The target is the FKBP-type PPIase domain of trigger factor from Trichlorobacter lovleyi.

Target sequence: GMVLTVDFSFAVPGYPEEETSGKDASVEVGNGRLLPGLEEGLIGMALGETKDITVTMPDDNPNKELAGKPGVFTVTLKEIKKKELP

Starting nanobody, numbered sequentially along the chain: QVQLVESGGGLVQAGGSLRLSCAASGRSVSDLSMGWYRQAPGKQRELVAAISERGRANYGDFVKGRFTISRGNAKNTVYLQMNSLSVEDTAVYYCAATEIPIFMLRTLRDSGFDYWGQGTQVTVSS

Co-folded model of the target and the binder:
Amino acid sequence: GMVLTVDFSFAVPGYPEEETSGKDASVEVGNGRLLPGLEEGLIGMALGETKDITVTMPDDNPNKELAGKPGVFTVTLKEIKKKELP
Amino acid sequence: QVQLVESGGGLVQAGGSLRLSCAASGRSVSDLSMGWYRQAPGKQRELVAAISERGRANYGDFVKGRFTISRGNAKNTVYLQMNSLSVEDTAVYYCAATEIPIFMLRTLRDSGFDYWGQGTQVTVSS
Repeated sequence: GMVLTVDFSFAVPGYPEEETSGKDASVEVGNGRLLPGLEEGLIGMALGETKDITVTMPDDNPNKELAGKPGVFTVTLKEIKKKELP
Repeated sequence: QVQLVESGGGLVQAGGSLRLSCAASGRSVSDLSMGWYRQAPGKQRELVAAISERGRANYGDFVKGRFTISRGNAKNTVYLQMNSLSVEDTAVYYCAATEIPIFMLRTLRDSGFDYWGQGTQVTVSS
């Protein structure tokens, strides 16, 4: 799989006052570990692109304030690397 | 490369408390999604608690308010305070981590985590 370096923010209507965000986050794609819709949205992004990706939180999310709710990731793709395994 | 070392396990009487520690190296705990998992003999490994990079916690259903996960950024350590222990809590407890932001993960089951400690035994006697 590939490892992406991204800046992101994540917003869910009605979620607590603090916005969830990250810079230079390492995200592996292609292994089924990401939320449905998020991985698909990341695949095919161009370097330097900023994209909004809408997801729906799983109904079984342990945080009831998030379960089943739509959320939007705003993602900027900074780097694409092939994963190196030892 | 992230290394995780658990400590604080041991033998405790039912009703008692233990505090587990997970010291991380190679990366700051503030840049990781961290969790505690447990595995009893003959059982599948199950989520106890997970904590996001920003300190938000999620707990397995069986916890029922008895356990608390927390993060000590200055010591690069994640803790699990376990209160009101019963014999059903007897298991090996593992610390786990991933660089993937917790909100991006499809699941908080063990397949969502990349780095694992060797485990610490917790034994609760009746």

All structures and effects described here come from a prediction model rather than measurement, and real binding may differ.

## L105E

What happens when L105 in the binder's CDR3 becomes glutamate? L105E is predicted to destabilize the complex severely. The leucine only grazes the target's R33, L34 and L35, yet with glutamate the model cannot place the binder reliably. This spot may tolerate a charge poorly. The starting design remains the template, the best design so far.

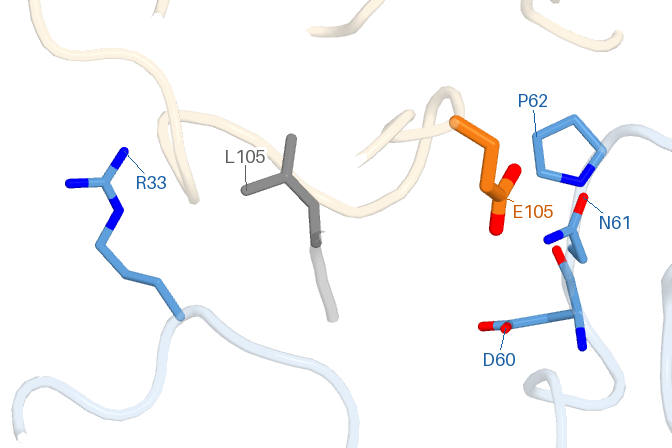
L105E laid onto the template's pose, with the old side chain in gray, the new one in orange and target residues R33, D60, N61 and P62 in blue. These views use one predicted model apiece and draw its polar contacts as dashes; the text follows the consensus of the predictions, so the two can differ.

## S111D

How does an acid fare further along CDR3? With S111D, predicted affinity holds steady. Both serine and aspartate merely brush the target's R33, and the binder's T98 loses its hydrogen bond to that arginine at no evident cost. The template keeps S111.

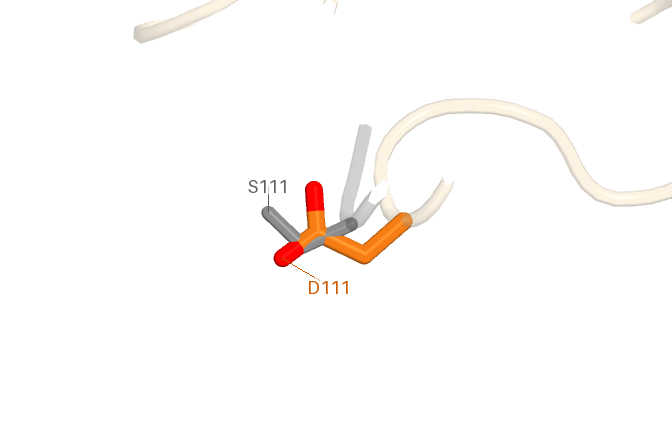
S111D, with no target residue close enough to draw.

## G112A

Does adding a methyl group at CDR3's G112 matter? G112A is predicted to improve binding. The backbone hydrogen bond to target R33 persists, while binder R106 loses one to the backbone of target G32. These contacts don't explain the gain, though alanine, being less flexible than glycine, may steady the loop. This candidate becomes the template.

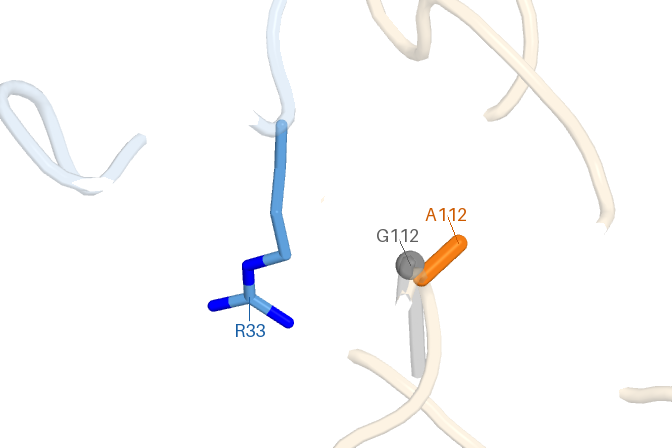
G112A beside the target's R33.

## F113W

What about a larger ring next door, with F113W? By the model, this candidate is about as likely to bind as the template. Either ring makes only glancing contact with target R33, so the extra surface seems to go unused. F113 stays.

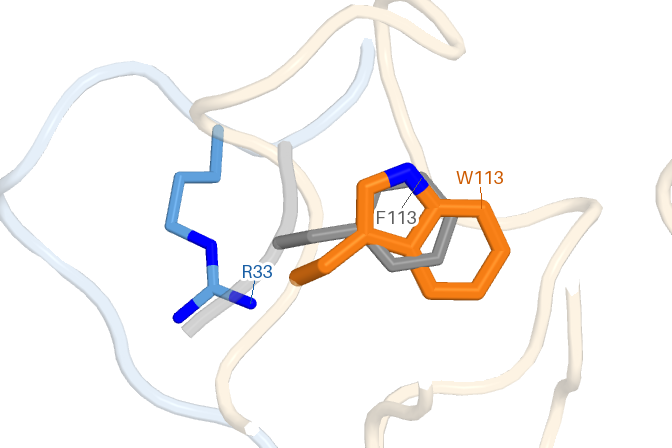
F113W with target residue R33.

## E99D

Does shortening an acid in CDR3 make a difference? E99D leaves predicted affinity essentially unchanged. Both side chains sit at the fringe of the interface, scarcely reaching target S26, and the change is not kept.

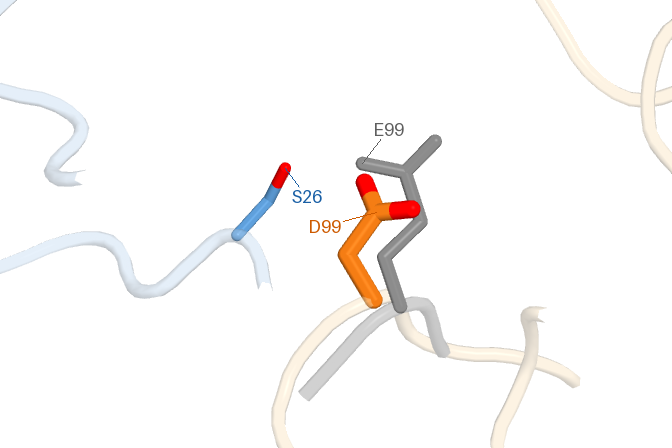
E99D near the target's S26.

## N58Y

Over in CDR2, what does N58Y do? Predicted affinity rises. Asparagine forms a hydrogen bond with target N63, and tyrosine does the same while also resting against that residue. The ring probably adds useful contact surface without sacrificing the polar interaction. Y58 joins the template.

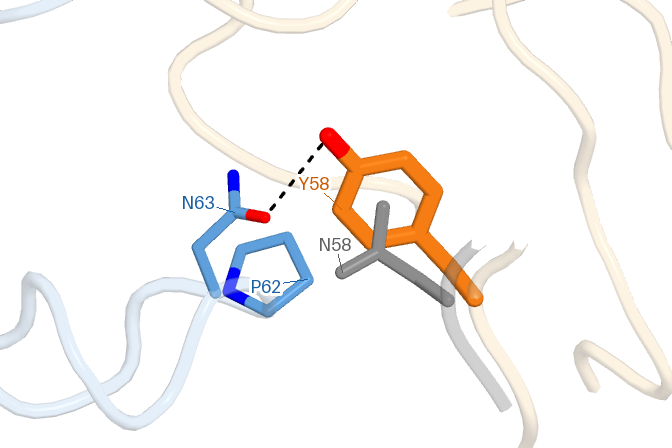
N58Y with target residues P62 and N63.

## D114G

What if CDR3's D114 loses its side chain? D114G is predicted to impair binding. The aspartate forms a salt bridge with target R33, although it also lies near the like-charged target E28. Glycine removes both effects, and binder A112 loses its backbone hydrogen bond to R33. New contact between binder I100 and that arginine apparently cannot compensate, so D114 stays.

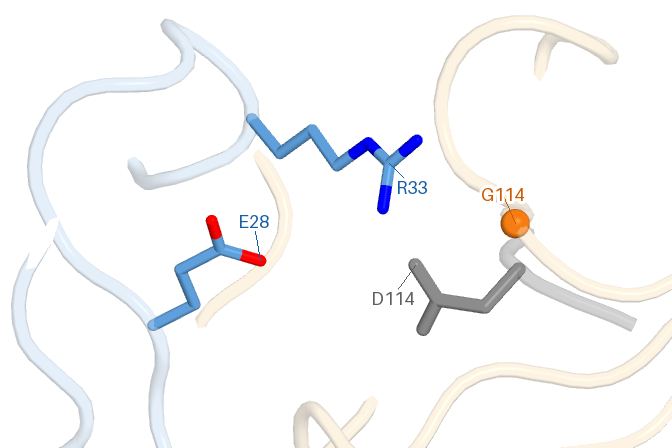
D114G with the target's E28 and R33.

## L105I

Can isoleucine stand in for leucine at binder position 105? The model makes the L105I candidate less likely to bind. Both residues lightly touch target R33, L35 and N61, so the contacts offer no explanation. Together with L105E, this suggests that leucine's shape matters as well as its nonpolar character. The template retains it.

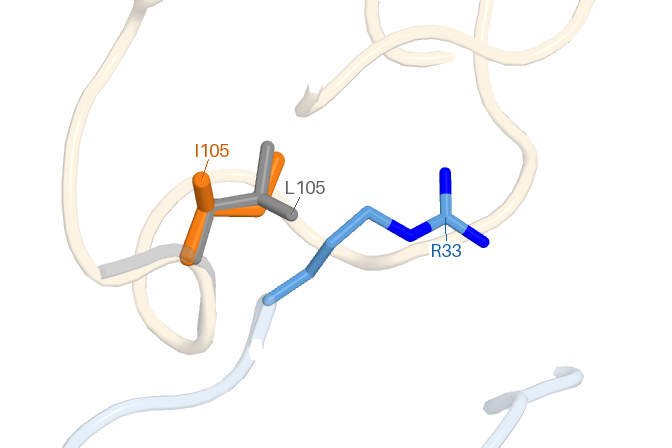
L105I beside target residue R33.

## A112N

How does binder position 112 respond to a larger, polar residue? Predicted affinity falls sharply with A112N. Asparagine lies against target R33, but the backbone hydrogen bond to it disappears. In CDR2, R56 also gives up its contacts with target Y15 and E19 for a salt bridge with target E18. A small residue may be needed for the backbone to approach R33 closely, and alanine is kept.

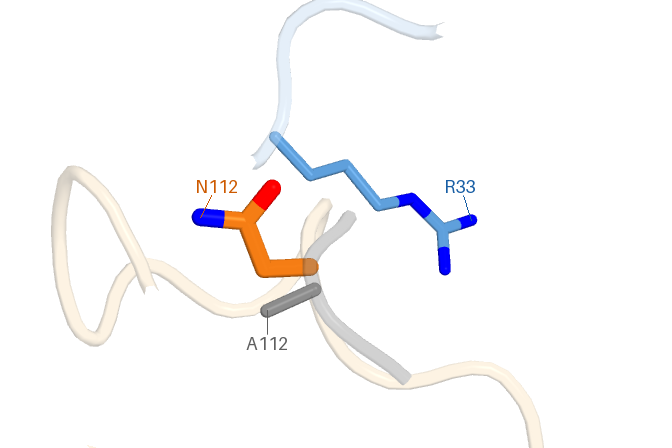
A112N next to the target's R33.

## F103I

What comes of trading CDR3's aromatic F103 for a branched side chain? F103I is predicted to stabilize the complex. Phenylalanine sits against target F10, Y15, T20 and N63. Isoleucine keeps F10 and T20 but exchanges the others for F8 and F73, which suggests a snugger fit among the target's phenylalanines.

Binder R56 shifts from target Y15 and E19 to E18, just as it does with A112N, so that shift alone is unlikely to decide either outcome. I103 is carried forward.

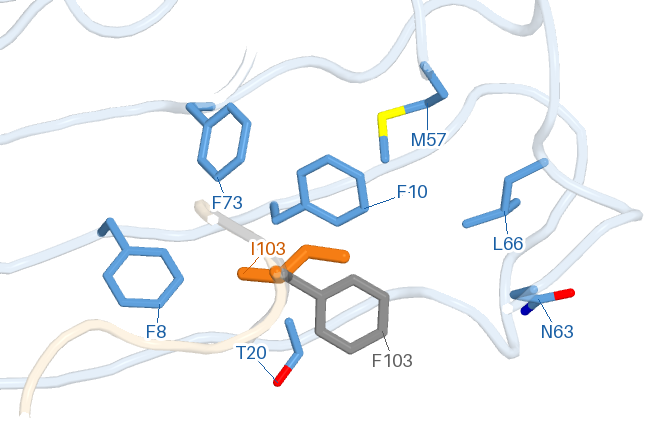
F103I among target residues F8, F10, T20, M57, N63, L66 and F73.

## T107N

And if an amide replaces the hydroxyl group of CDR3's T107? The T107N candidate is more likely to bind, by the model. Threonine hardly reaches target D60, whereas asparagine settles against it and forms a hydrogen bond, plausibly thanks to its longer reach. Elsewhere, binder L105 and R106 make closer contact with target R33 and D60, respectively, and binder R56 gains a hydrogen bond to target N63. This is the new template.

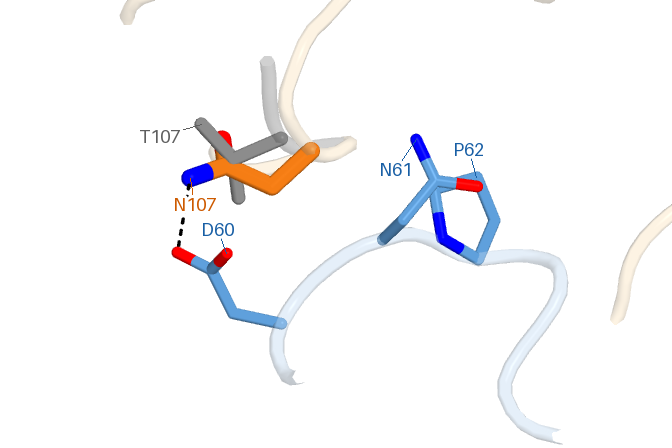
T107N with the target's D60, N61 and P62.

## Y58S

Is a small hydroxyl side chain interchangeable with tyrosine in CDR2? Y58S is predicted to destabilize the complex. In the current template, the ring leans on target P62, which serine only skims. Binder R106 also loses its salt bridge and packing with target D60, and binder R56 moves its hydrogen bond from target N63 to the backbone of E17. Y58 stays.

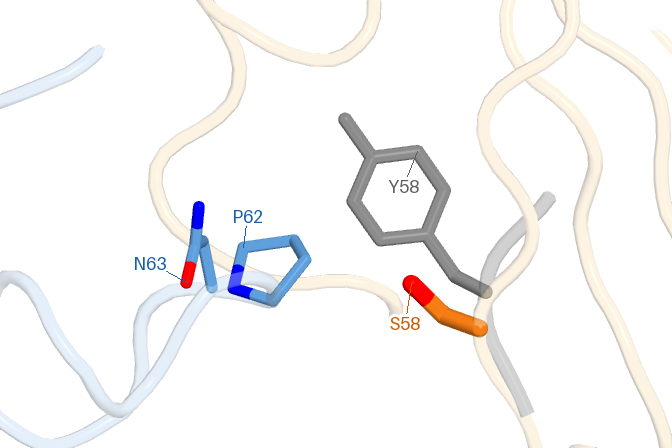
Y58S near target residues P62 and N63.

## Y58H

How about a different ring there? Y58H has little effect on predicted binding. Histidine rests on target P62 as tyrosine does. Since asparagine and serine each fare worse than tyrosine, a flat ring appears to be the useful feature. The template keeps its tyrosine.

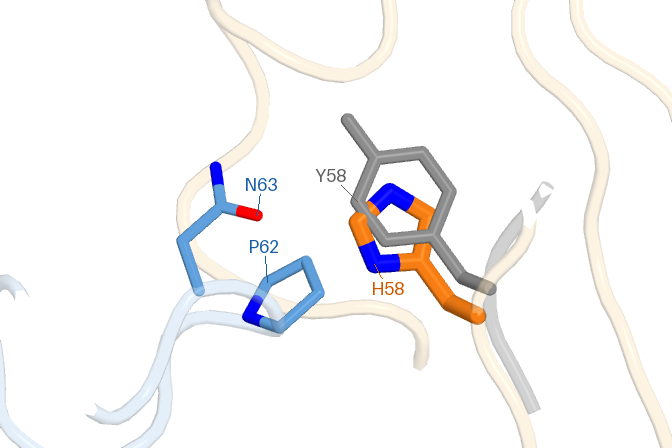
Y58H beside the target's P62 and N63.

## D114Y

Could an aromatic residue take over from the binder's D114? With D114Y, predicted affinity falls. Aromatic rings can stack on arginine, but this one only brushes target R33 and K83, and the salt bridge is gone. The backbone hydrogen bond to R33 also passes from binder A112 to S111. The change is dropped.

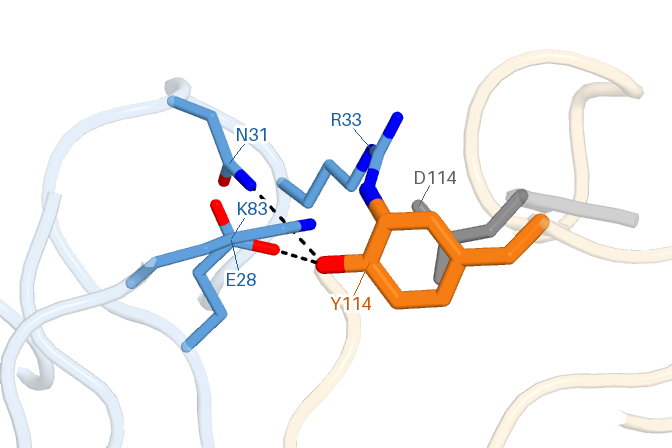
D114Y with target residues E28, N31, R33 and K83.

## R106E

What does reversing the charge at CDR3's R106 do? R106E leaves the predicted stability of the complex about the same. A salt bridge with target D60 gives way to neighboring like charges, and binder R56 loses its hydrogen bond to target N63. However, the backbone hydrogen bonds to target R33 and N61 survive, and the side chain still lies against target P36, now touching P58 too. Those contacts may matter more than charge. R106 remains.

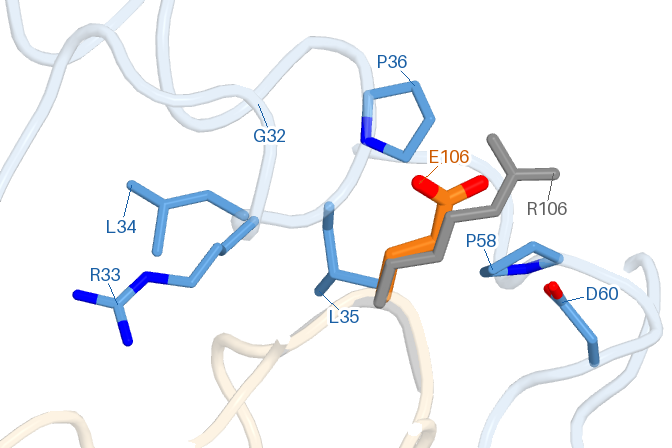
R106E with the target's G32, R33, L34, L35, P36, P58 and D60.

## D114W

Does tryptophan suit binder position 114? D114W is predicted to impair binding. The ring makes only marginal contact with target R33 and K83, and a new hydrogen bond from binder R54 to target T20 seems insufficient to offset the missing salt bridge. Glycine, tyrosine and tryptophan all lose that bridge, making it the likely common cause. D114 is retained.

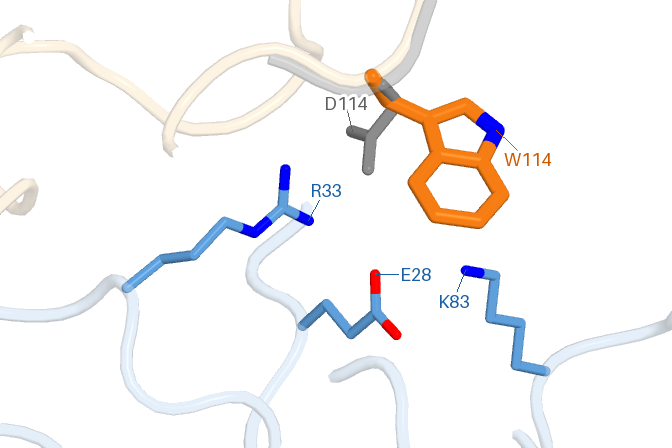
D114W near target residues E28, R33 and K83.

## What the target wants

The best design in the series carries N58Y, F103I, T107N and G112A. By the model, it is far more likely to bind than the starting nanobody, and its interface is predicted with confidence.

Final sequence: QVQLVESGGGLVQAGGSLRLSCAASGRSVSDLSMGWYRQAPGKQRELVAAISERGRAYYGDFVKGRFTISRGNAKNTVYLQMNSLSVEDTAVYYCAATEIPIIMLRNLRDSAFDYWGQGTQVTVSS

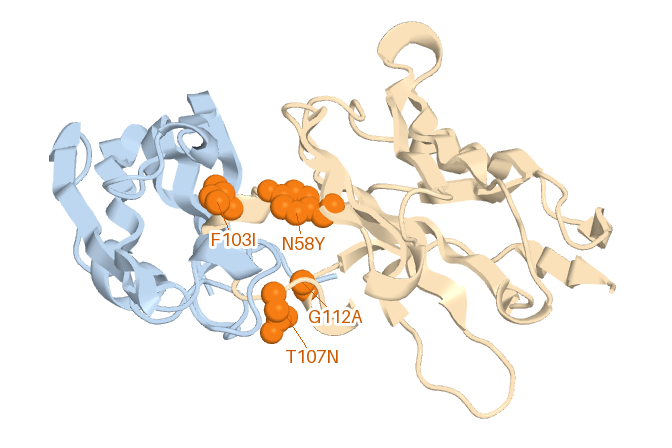
The final complex, with the target in pale blue, the binder in pale orange and side chains that differ from the start as orange spheres.

The predictions favor a hydrophobic CDR3 center, with I103 and M104 against the target's F8, F73 and nearby residues, supported by I100 and P101. Of these binder positions, only 103 is varied, and isoleucine outranks phenylalanine. Around that center, the model prefers asparagine at 107 to bond with target D60, a ring at 58 beside target P62, and alanine at 112 with aspartate at 114 to hold target R33.

Binder positions 99, 106, 111 and 113 tolerate the changes tried. The predictions argue against replacing L105 with glutamate or isoleucine, enlarging A112 to asparagine, shrinking Y58 to serine, or giving up D114's salt bridge.